# Editing a minibinder against an SRPBCC family protein

The starting design was a 66-residue minibinder with two helices, modelled against an SRPBCC family protein from Bacteroidota.

Target sequence: MTTYESDIKTIRCSAEKAYSLFADLNNISKIKDKIPADKVQSLEFDTDSCSVAIDPLGKITFVVENREPFETIKFGAKESPVAFNLWIQFKEMAENDTRMKLTIKAELPMMIKAMFGSKIQDFLNSMAETIIISLNNNSL

Starting design: DEEEEISEEEKEKLKIIQKQWDSIMDIYKEIRKEIEEKKDGDDDEEKEYMVIILLLLFMAALSTLA

Modelled complex:
Amino acid sequence: MTTYESDIKTIRCSAEKAYSLFADLNNISKIKDKIPADKVQSLEFDTDSCSVAIDPLGKITFVVENREPFETIKFGAKESPVAFNLWIQFKEMAENDTRMKLTIKAELPMMIKAMFGSKIQDFLNSMAETIIISLNNNSL
Amino acid sequence: DEEEEISEEEKEKLKIIQKQWDSIMDIYKEIRKEIEEKKDGDDDEEKEYMVIILLLLFMAALSTLA
């Protein structure tokens, strides 16, 4: 079991606002025409799950395994050959001043960990940074 | 602590994994550009929801590592 954590980021919105974006996977309906149709072949979703077919991989089913309102969302994958989970954690420090951290736990073969460990860490930090850029442009 | 005995089959599998990872990273970069492009003083709710795509792509990228 290998654990990766993003840097802790500061979001200039409420924990409730940030949590609500990720807590209901039906929110994908708002942006599904922004997903490259030539690279993502199908997309199905509901409140708790999303199934996506991506050219190099086939179908992947992403699920919400646990919710702690305004604090934590735990994601997992079903029918995935890799055992992994992703947590998004929020802590509101003050009005519109929220800390966010992403955590991955995965069972990775030794060679994969050696070759991709830093890439996973960089990707995790990049994703966290892009999320806060998106949310911090919101004046709410 | 590297394993010294990588078979030719394992090397080929790692090349496939690398190609799949890179393909997903290309999609991720496209989505990130869309998000950055829409930040031009815009309260665009769409930009906020696009971060969900990043999660999907990240989960997909992890799946390549199986």

The binder's first helix lay along a helical stretch of the target, with Trp21 against target Phe116, Lys119, Ile120 and Phe123. Its second helix presented a long hydrophobic run, including Ile52, Leu55, Phe58 and Met59, to the target's helices and strands. Near the start of that helix, binder Glu46 and Glu48 formed salt bridges with target Lys34 and Lys17, respectively.

All structures and effects described here were computed, and none was confirmed by experiment. Each trial edited the best design so far, called the current lead, and was compared with it.

## Trial 1: L54Y

Leu54, in the binder's second helix, rested against target Met127 and Thr130. Changing it to tyrosine left predicted binding unchanged, and the edit was set aside. Tyr54 met the same residues, which suggests that the site had room for a ring but offered it nothing extra.

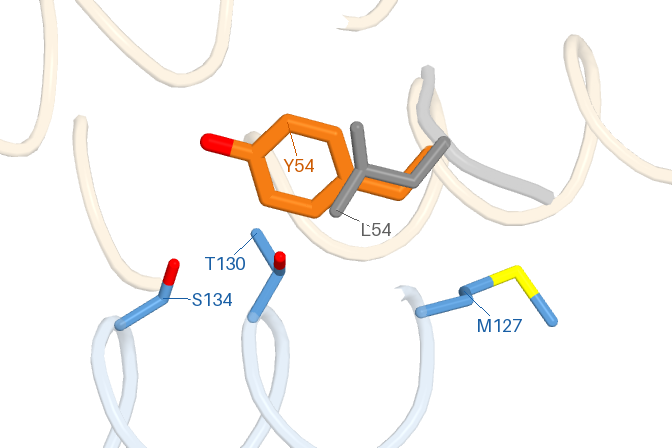
L54Y beside target Met127, Thr130 and Ser134, with the old side chain gray, the new one orange and target residues blue. The close-ups each come from a single predicted structure, whose polar contacts are dashed; only those that persist from model to model count as bonds in the text.

## Trial 2: Q18S

Gln18, in the first helix, lay against target Phe116 and was shortened to serine. The edit was expected to make no real difference and was not kept. Ser18 only grazed target Phe116, so the glutamine's contact probably contributed little.

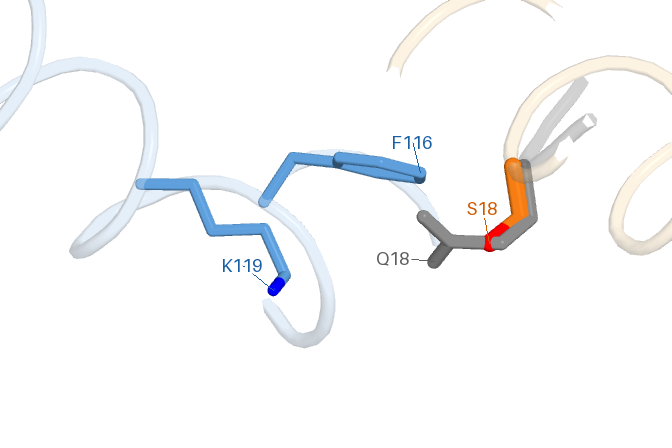
Q18S near target Phe116 and Lys119.

## Trial 3: Y49H and L65Y

Tyr49, in the second helix, touched target Leu21, Asn27, Lys30 and Ile31 and became histidine. Leu65, in the binder's tail, sat among target Leu108, Ile112, Phe116 and Ile120 and became tyrosine. Predicted binding was reduced, and the pair was dropped.

His49 kept the same neighbours, whereas Tyr65 reached target Val82 and left Phe116 and Ile120. A bulky, polar-tipped ring may suit that hydrophobic cluster poorly, although neither edit was tested alone.

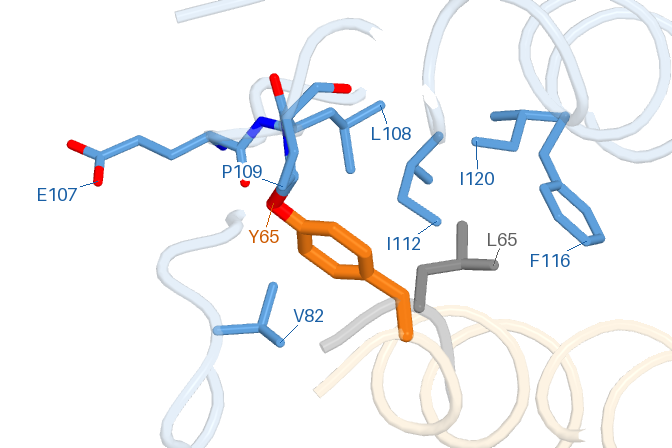
L65Y among target Val82, Leu108, Ile112, Phe116 and Ile120.

## Trial 4: D44P

Proline replaced Asp44, which stood at the start of the second helix without lasting contact with the target. Predicted binding stayed level, so the starting design remained the current lead. Pro44 made a backbone hydrogen bond to target Asn138. Proline is often tolerated in a helix's first turn, where its missing amide hydrogen is not needed.

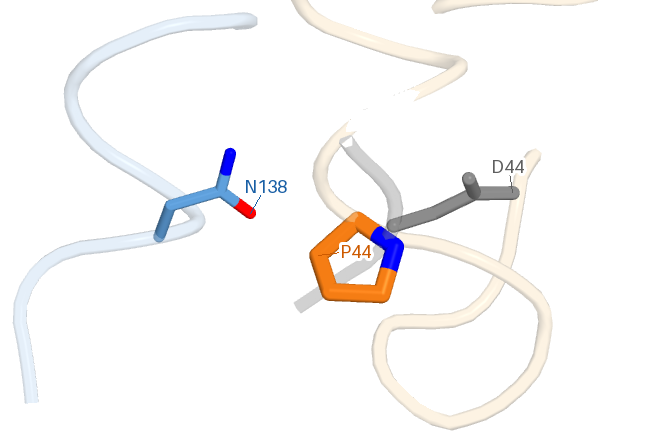
D44P next to target Asn138.

## Trial 5: Q18S, D44P and L55V

Q18S, beside target Phe116, and D44P, at a position with no stable partner, returned together with L55V. Leu55, in the middle of the second helix, had touched target Phe75 and Leu86. The combination was expected to help and became the current lead.

Val55 lay against target Phe22 and Phe75, while Ser18 and Pro44 behaved as before. Since those two edits had been neutral separately, a better fit of the compact valine is a plausible explanation, but the edits may also have acted jointly.

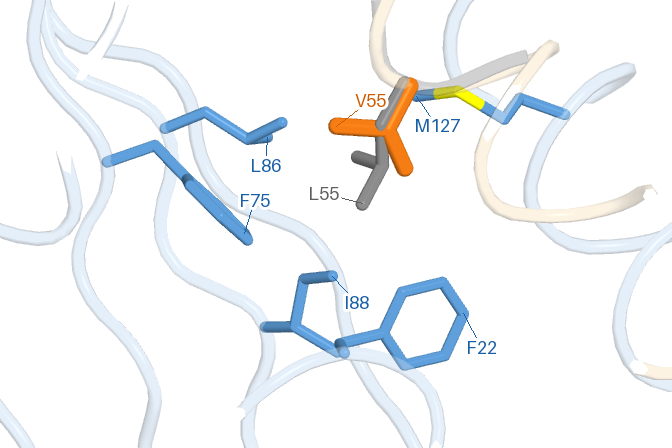
L55V with target Phe22, Phe75, Leu86, Ile88 and Met127.

## Trial 6: W21Q

Trp21, in the first helix, spanned target Phe116, Lys119, Ile120 and Phe123. With glutamine in its place, predicted binding was greatly reduced, and the edit was rejected. Gln21 retained only target Phe116. A narrow polar side chain probably could not cover the hydrophobic surface that had lain under the broad indole ring.

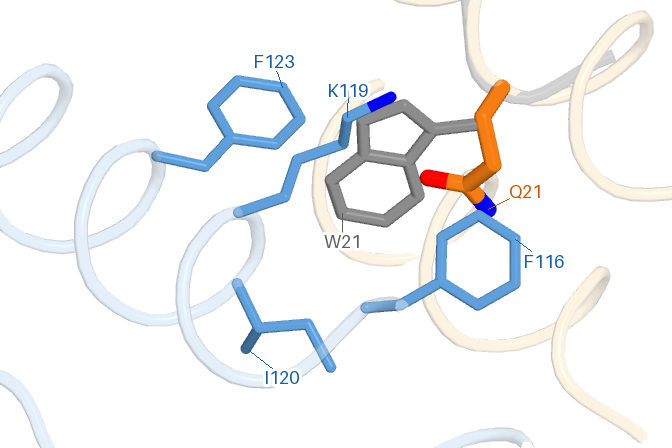
W21Q facing target Phe116, Lys119, Ile120 and Phe123.

## Trial 7: M25Y, M59D and L62V

Met25, in the first helix beside target Phe123, became tyrosine. In the second helix, aspartate replaced Met59, which touched target Phe62, Phe75, Gly76, Phe84 and Leu86, and valine replaced Leu62, which touched target Phe84. The set was expected to hurt and was discarded.

Tyr25 kept its partner and Val62 added target Ile104, but Asp59 held only target Phe62 and Phe84. Placing a charge against hydrophobic strands is a likely cost, though this trial could not apportion the loss.

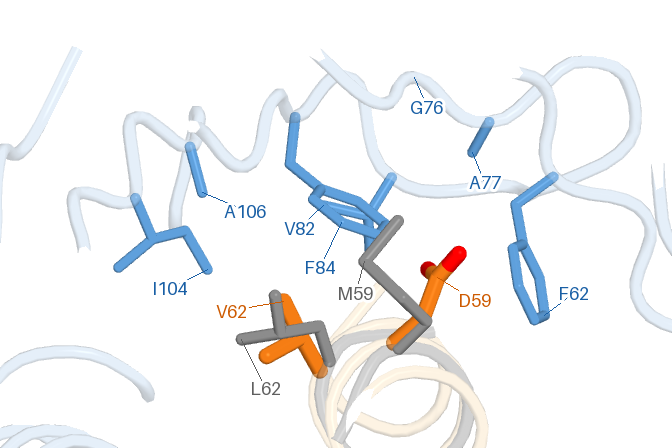
M59D and L62V near target Phe62, Gly76, Phe84 and Ile104.

## Trial 8: E36Y and E46Q

Glu36, late in the first helix, touched target Ile133 and became tyrosine. Glu46, against target Lys34 and near the like charge of target Asp33, became glutamine. Predicted binding was unchanged, and neither edit was adopted.

Tyr36 added a hydrogen bond to target Thr130, and Gln46 bonded to target Asp33 and the backbone of Lys30. Binder Glu48 lost its bond to target Asn138. The new bonds may have done little more than replace bonds to water.

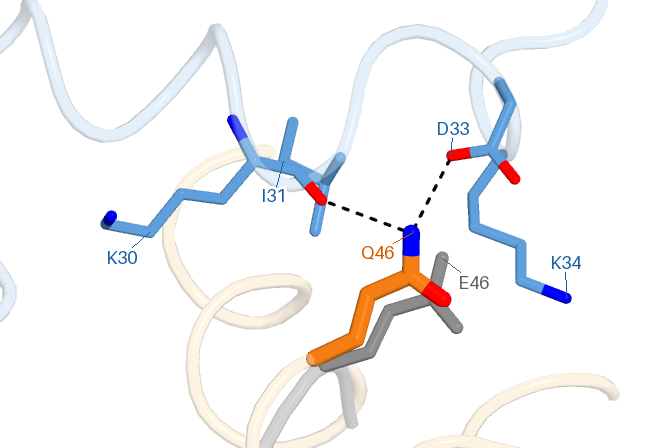
E46Q beside target Lys30, Ile31, Asp33 and Lys34.

## Trial 9: Y28F and E36L

In the first helix, Tyr28 lay against target Phe123 and Ser126 and hydrogen-bonded to Ser126 and the Met127 backbone. It became phenylalanine, while Glu36, by target Ile133, became leucine. Predicted binding was improved, and both edits entered the current lead.

Phe28 settled against target Phe123 and Met127, and Leu36 against target Thr130 and Ile133. Nonpolar packing along this target helix apparently outweighed the lost hydrogen bonds, though each edit's share is unknown.

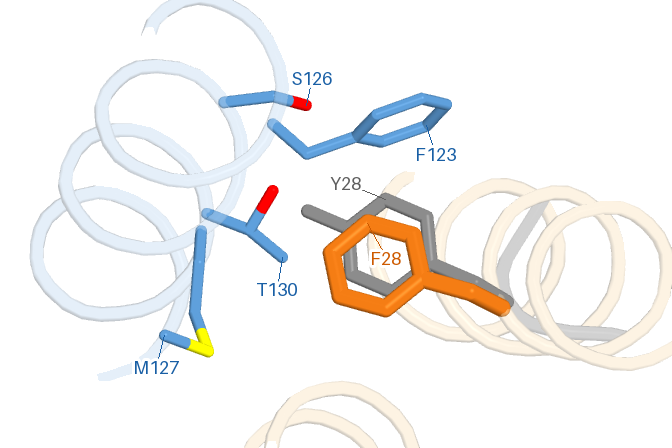
Y28F with target Phe123, Ser126, Met127 and Thr130.

## Trial 10: I17Y, I27E and Y49H

In the first helix, Ile17 touched target Ile112 and Phe116, and Ile27 touched target Pro36 and Lys39. They became tyrosine and glutamate, while Tyr49, by target Leu21, Asn27, Lys30 and Ile31, again became histidine. No net effect on binding was predicted, and the current lead stood.

Each position kept its partners. Glu27 formed a salt bridge with target Lys39 but also approached target Asp38, so attraction and repulsion may have cancelled. The tolerance of His49 here hinted that L65Y was the costlier edit in trial 3.

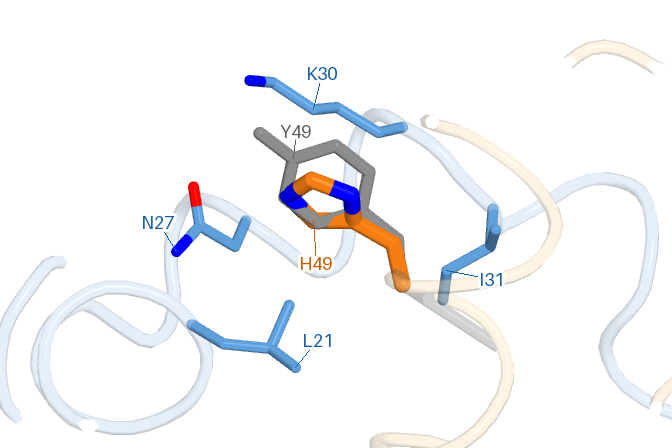
Y49H among target Leu21, Asn27, Lys30 and Ile31.

## Trial 11: Q20Y and E46I

Tyrosine replaced Gln20, a first-helix neighbour of target Leu57. Isoleucine replaced Glu46, which formed a salt bridge with target Lys34 close to Asp33. The pair was expected neither to help nor to hurt and was left behind.

Tyr20 added contact with target Pro56, and Ile46 stayed against target Lys34. Removing the glutamate ended both an attraction and a repulsion, perhaps an even trade.

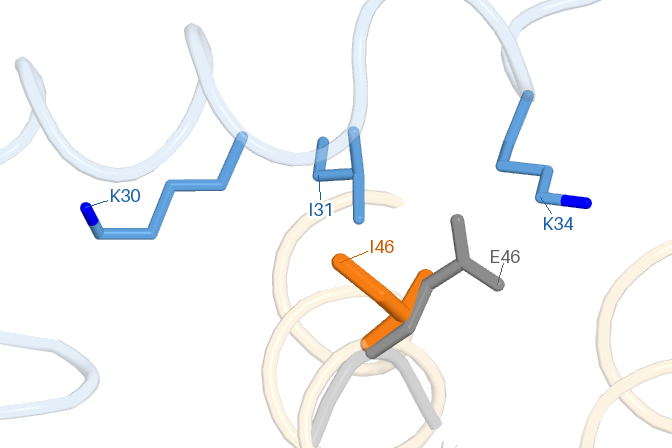
E46I near target Lys30, Ile31 and Lys34.

## Trial 12: I6Q and I35P

Ile6, in the binder's opening loop, touched target Met111, and Ile35, in the first helix, touched target Thr130. Changing them to glutamine and proline was expected to hurt severely, so both isoleucines stayed.

Gln6 had no lasting partner, and Pro35 merely brushed target Ser134. Unlike Pro44, this proline came late in a helix, where it would interrupt backbone hydrogen bonding. That strain, the lost hydrophobic contacts, or both could account for the result.

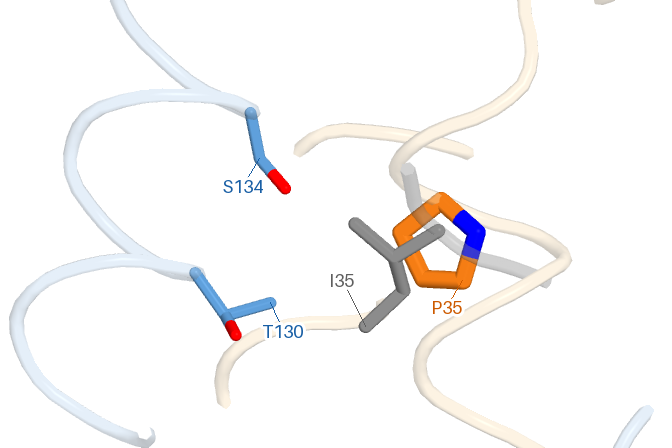
I35P beside target Thr130 and Ser134.

## Trial 13: S63A

Ser63, near the end of the second helix, rested on target Phe84 and was changed to alanine. Predicted binding held steady, and serine was retained. Ala63 made the same contact, suggesting that the hydroxyl did little in this design.

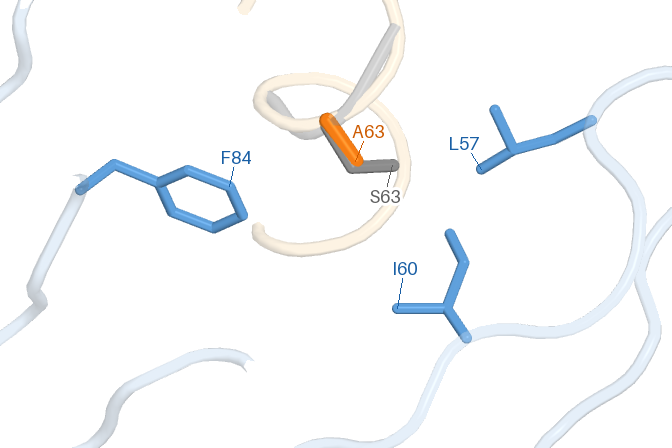
S63A with target Leu57, Ile60 and Phe84.

## Trial 14: Q20K

Gln20, still against Leu57 in a target loop, became lysine. This edit improved predicted binding and was carried into the current lead.

Lys20 lay against target Pro56 without forming a salt bridge. Elsewhere, binder Leu56 gained contact with target Phe62, binder Leu65 met target Leu108, and binder Ser63 exchanged target Phe84 for Leu57. The lysine's own contacts do not explain the gain, which may reflect a small resettling of the interface.

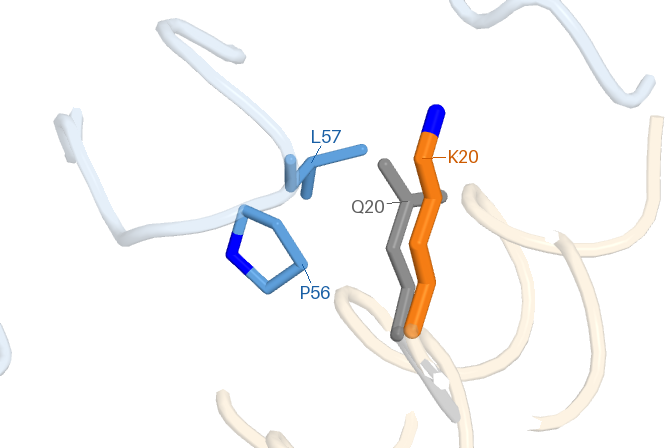
Q20K next to target Pro56 and Leu57.

## Trial 15: L36Y

Leu36, lying on target Thr130 and Ile133, was enlarged to tyrosine. Predicted binding was reduced, and leucine stayed. Tyr36 kept both partners, but binder Arg32 lost its hydrogen bond to target Thr130, and binder Ile17 and Lys29 also lost contacts. The ring may have nudged the first helix. Tyrosine had likewise brought no gain when it replaced glutamate as part of trial 8.

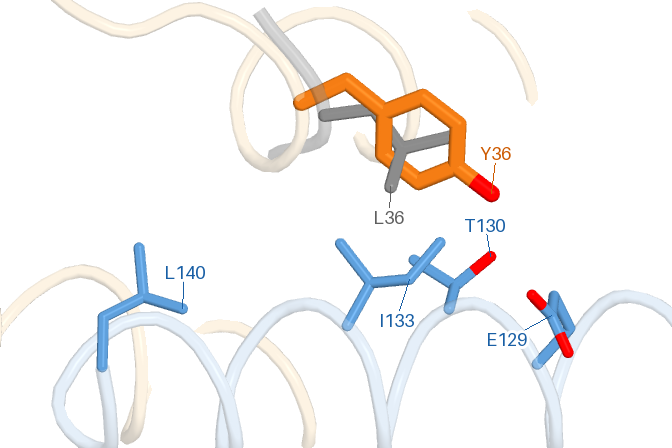
L36Y near target Glu129, Thr130, Ile133 and Leu140.

## Trial 16: S63A

Alanine was tried again at Ser63, which now touched target Leu57 and hydrogen-bonded to target Ser80. This time the edit was expected to hurt, and it was rejected.

Ala63 touched target Leu57 and Phe84 but could not make the hydrogen bond. The hydroxyl had lacked that partner in trial 13, which probably explains why the same edit fared differently in the two designs.

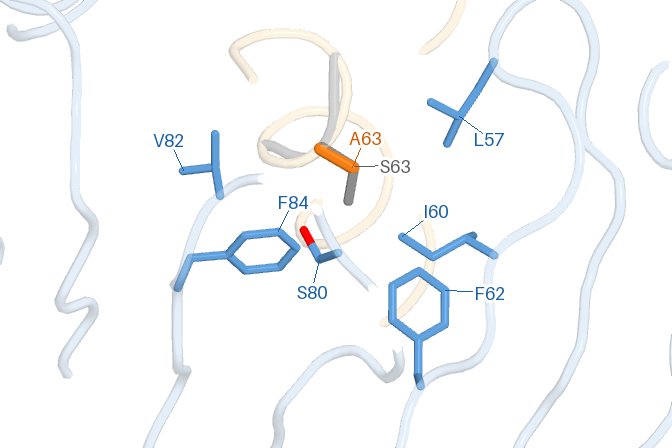
S63A among target Leu57, Ile60, Ser80 and Phe84.

## Trial 17: K29N and V51L

Lys29, in the first helix against target Phe123, became asparagine. Val51, in the second helix against target Leu21, Phe22 and Ile131, became leucine. Together they reduced predicted binding and were not kept.

Asn29 scarcely reached target Phe123. Leu51 spread toward target Thr130, Ser134 and Leu135, while binder Lys47 and Glu48 lost their backbone hydrogen bonds to target Ser134. Crowding by leucine is plausible, but the shorter residue at position 29 may also have mattered.

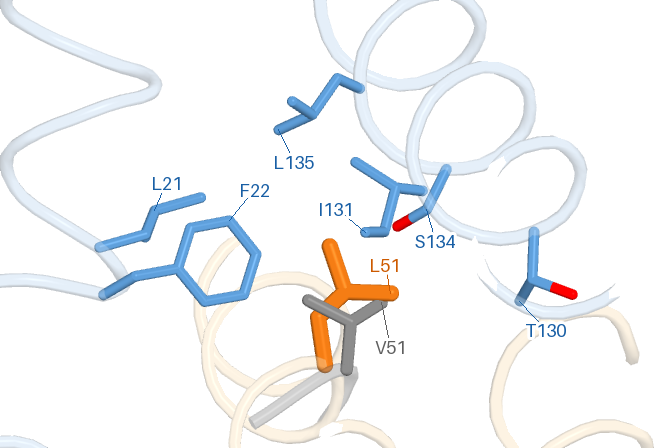
V51L with target Leu21, Phe22, Thr130, Ile131, Ser134 and Leu135.

## Trial 18: K20R, R32E and A60D

In the first helix, Lys20 touched target Pro56, and Arg32 hydrogen-bonded to target Ser126 and Thr130. In the second, Ala60 grazed target Leu57 and Phe62. Their change to arginine, glutamate and aspartate was expected to hurt, and the current lead was retained.

Arg20 shifted to target Leu57, and Glu32 kept the hydrogen bonds. Asp60 sat loosely by target Ile54, Leu57, Ile60 and Phe62. An unpaired charge among these nonpolar residues may have been costly, although the edits were not separated.

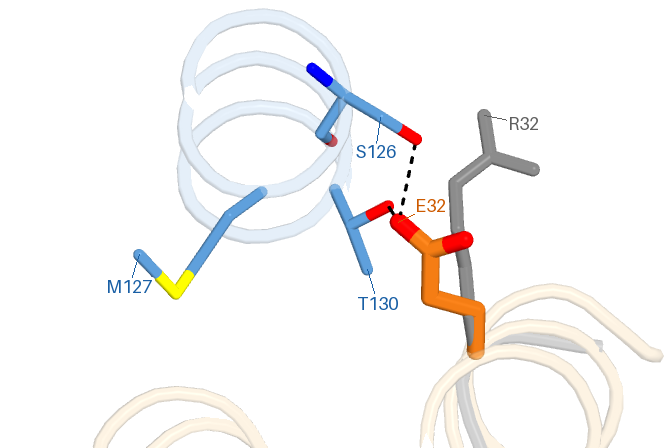
R32E beside target Ser126, Met127 and Thr130.

## Trial 19: E2L

Glu2, in the opening loop, had no persistent target contact and became leucine. Predicted binding was unchanged, and the edit was not adopted. Leu2 found no partner either, presumably because it lay too far from the target. Binder Ile6 lost contact with target Met111 at no evident cost, hinting that the proline mattered more in trial 12.

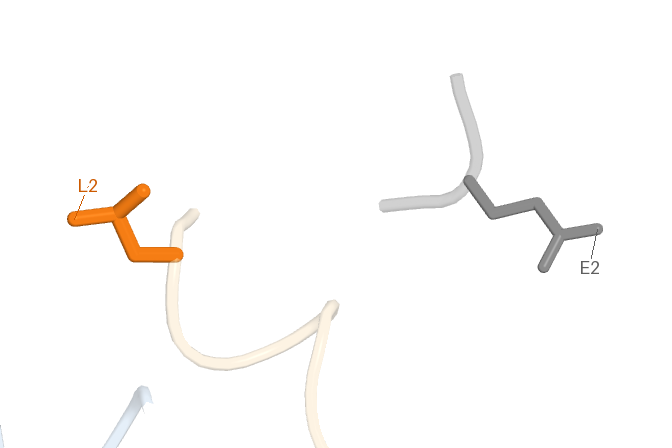
E2L, with the old binder laid onto the new pose and no target residue near enough to draw.

## The final design: Q18S, Q20K, Y28F, E36L, D44P and L55V

The best design overall came from trial 14 and included the edits kept in trials 5 and 9. Its predicted binding was greatly improved over the start, and its interface was modelled with confidence.

Final design: DEEEEISEEEKEKLKIISKKWDSIMDIFKEIRKEILEKKDGDDPEEKEYMVIILVLLFMAALSTLA

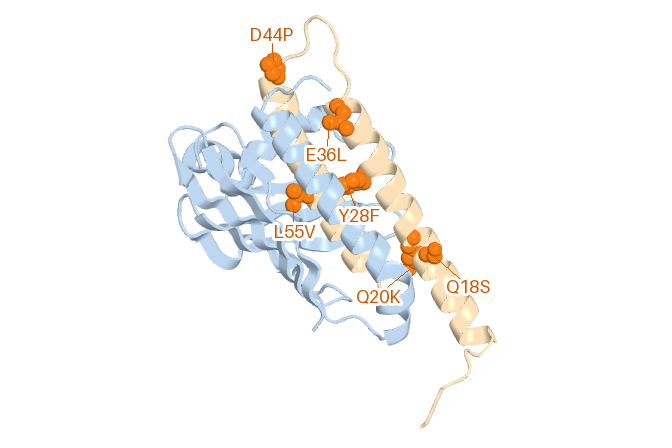
The final complex, with the target pale blue, the binder pale orange and side chains that differ from the start as orange spheres.

## What this target wants from a binder

The predictions favor a largely hydrophobic interface with closely matched side-chain sizes. On the first helix, the clearest need is a broad aromatic residue at position 21, covering target Phe116, Ile120 and Phe123. Binder Phe28 and Leu36 were favored as a pair along the target helix from Phe123 to Ile133, and lysine was preferred to glutamine at position 20, beside target Pro56.

On the second helix, the favored design sets compact Val51 and Val55 against target Phe22, with binder Leu56, Phe58, Met59 and Leu62 facing the target's strands. It keeps serine at position 63, where the hydroxyl can reach target Ser80, and leucine at position 65 by target Ile112 and Phe116. Binder positions 2, 18, 44, 46 and 54 appeared tolerant of the replacements tried.

The predictions argue against exchanging Trp21 for a smaller polar residue or enlarging Leu36 to tyrosine. Less certainly, because the edits came in groups, they disfavor proline late in the first helix, aspartate at positions 59 and 60, and extra bulk at positions 51 and 65. Added hydrogen bonds and salt bridges did not reliably improve predicted binding, so preserving the hydrophobic fit comes first.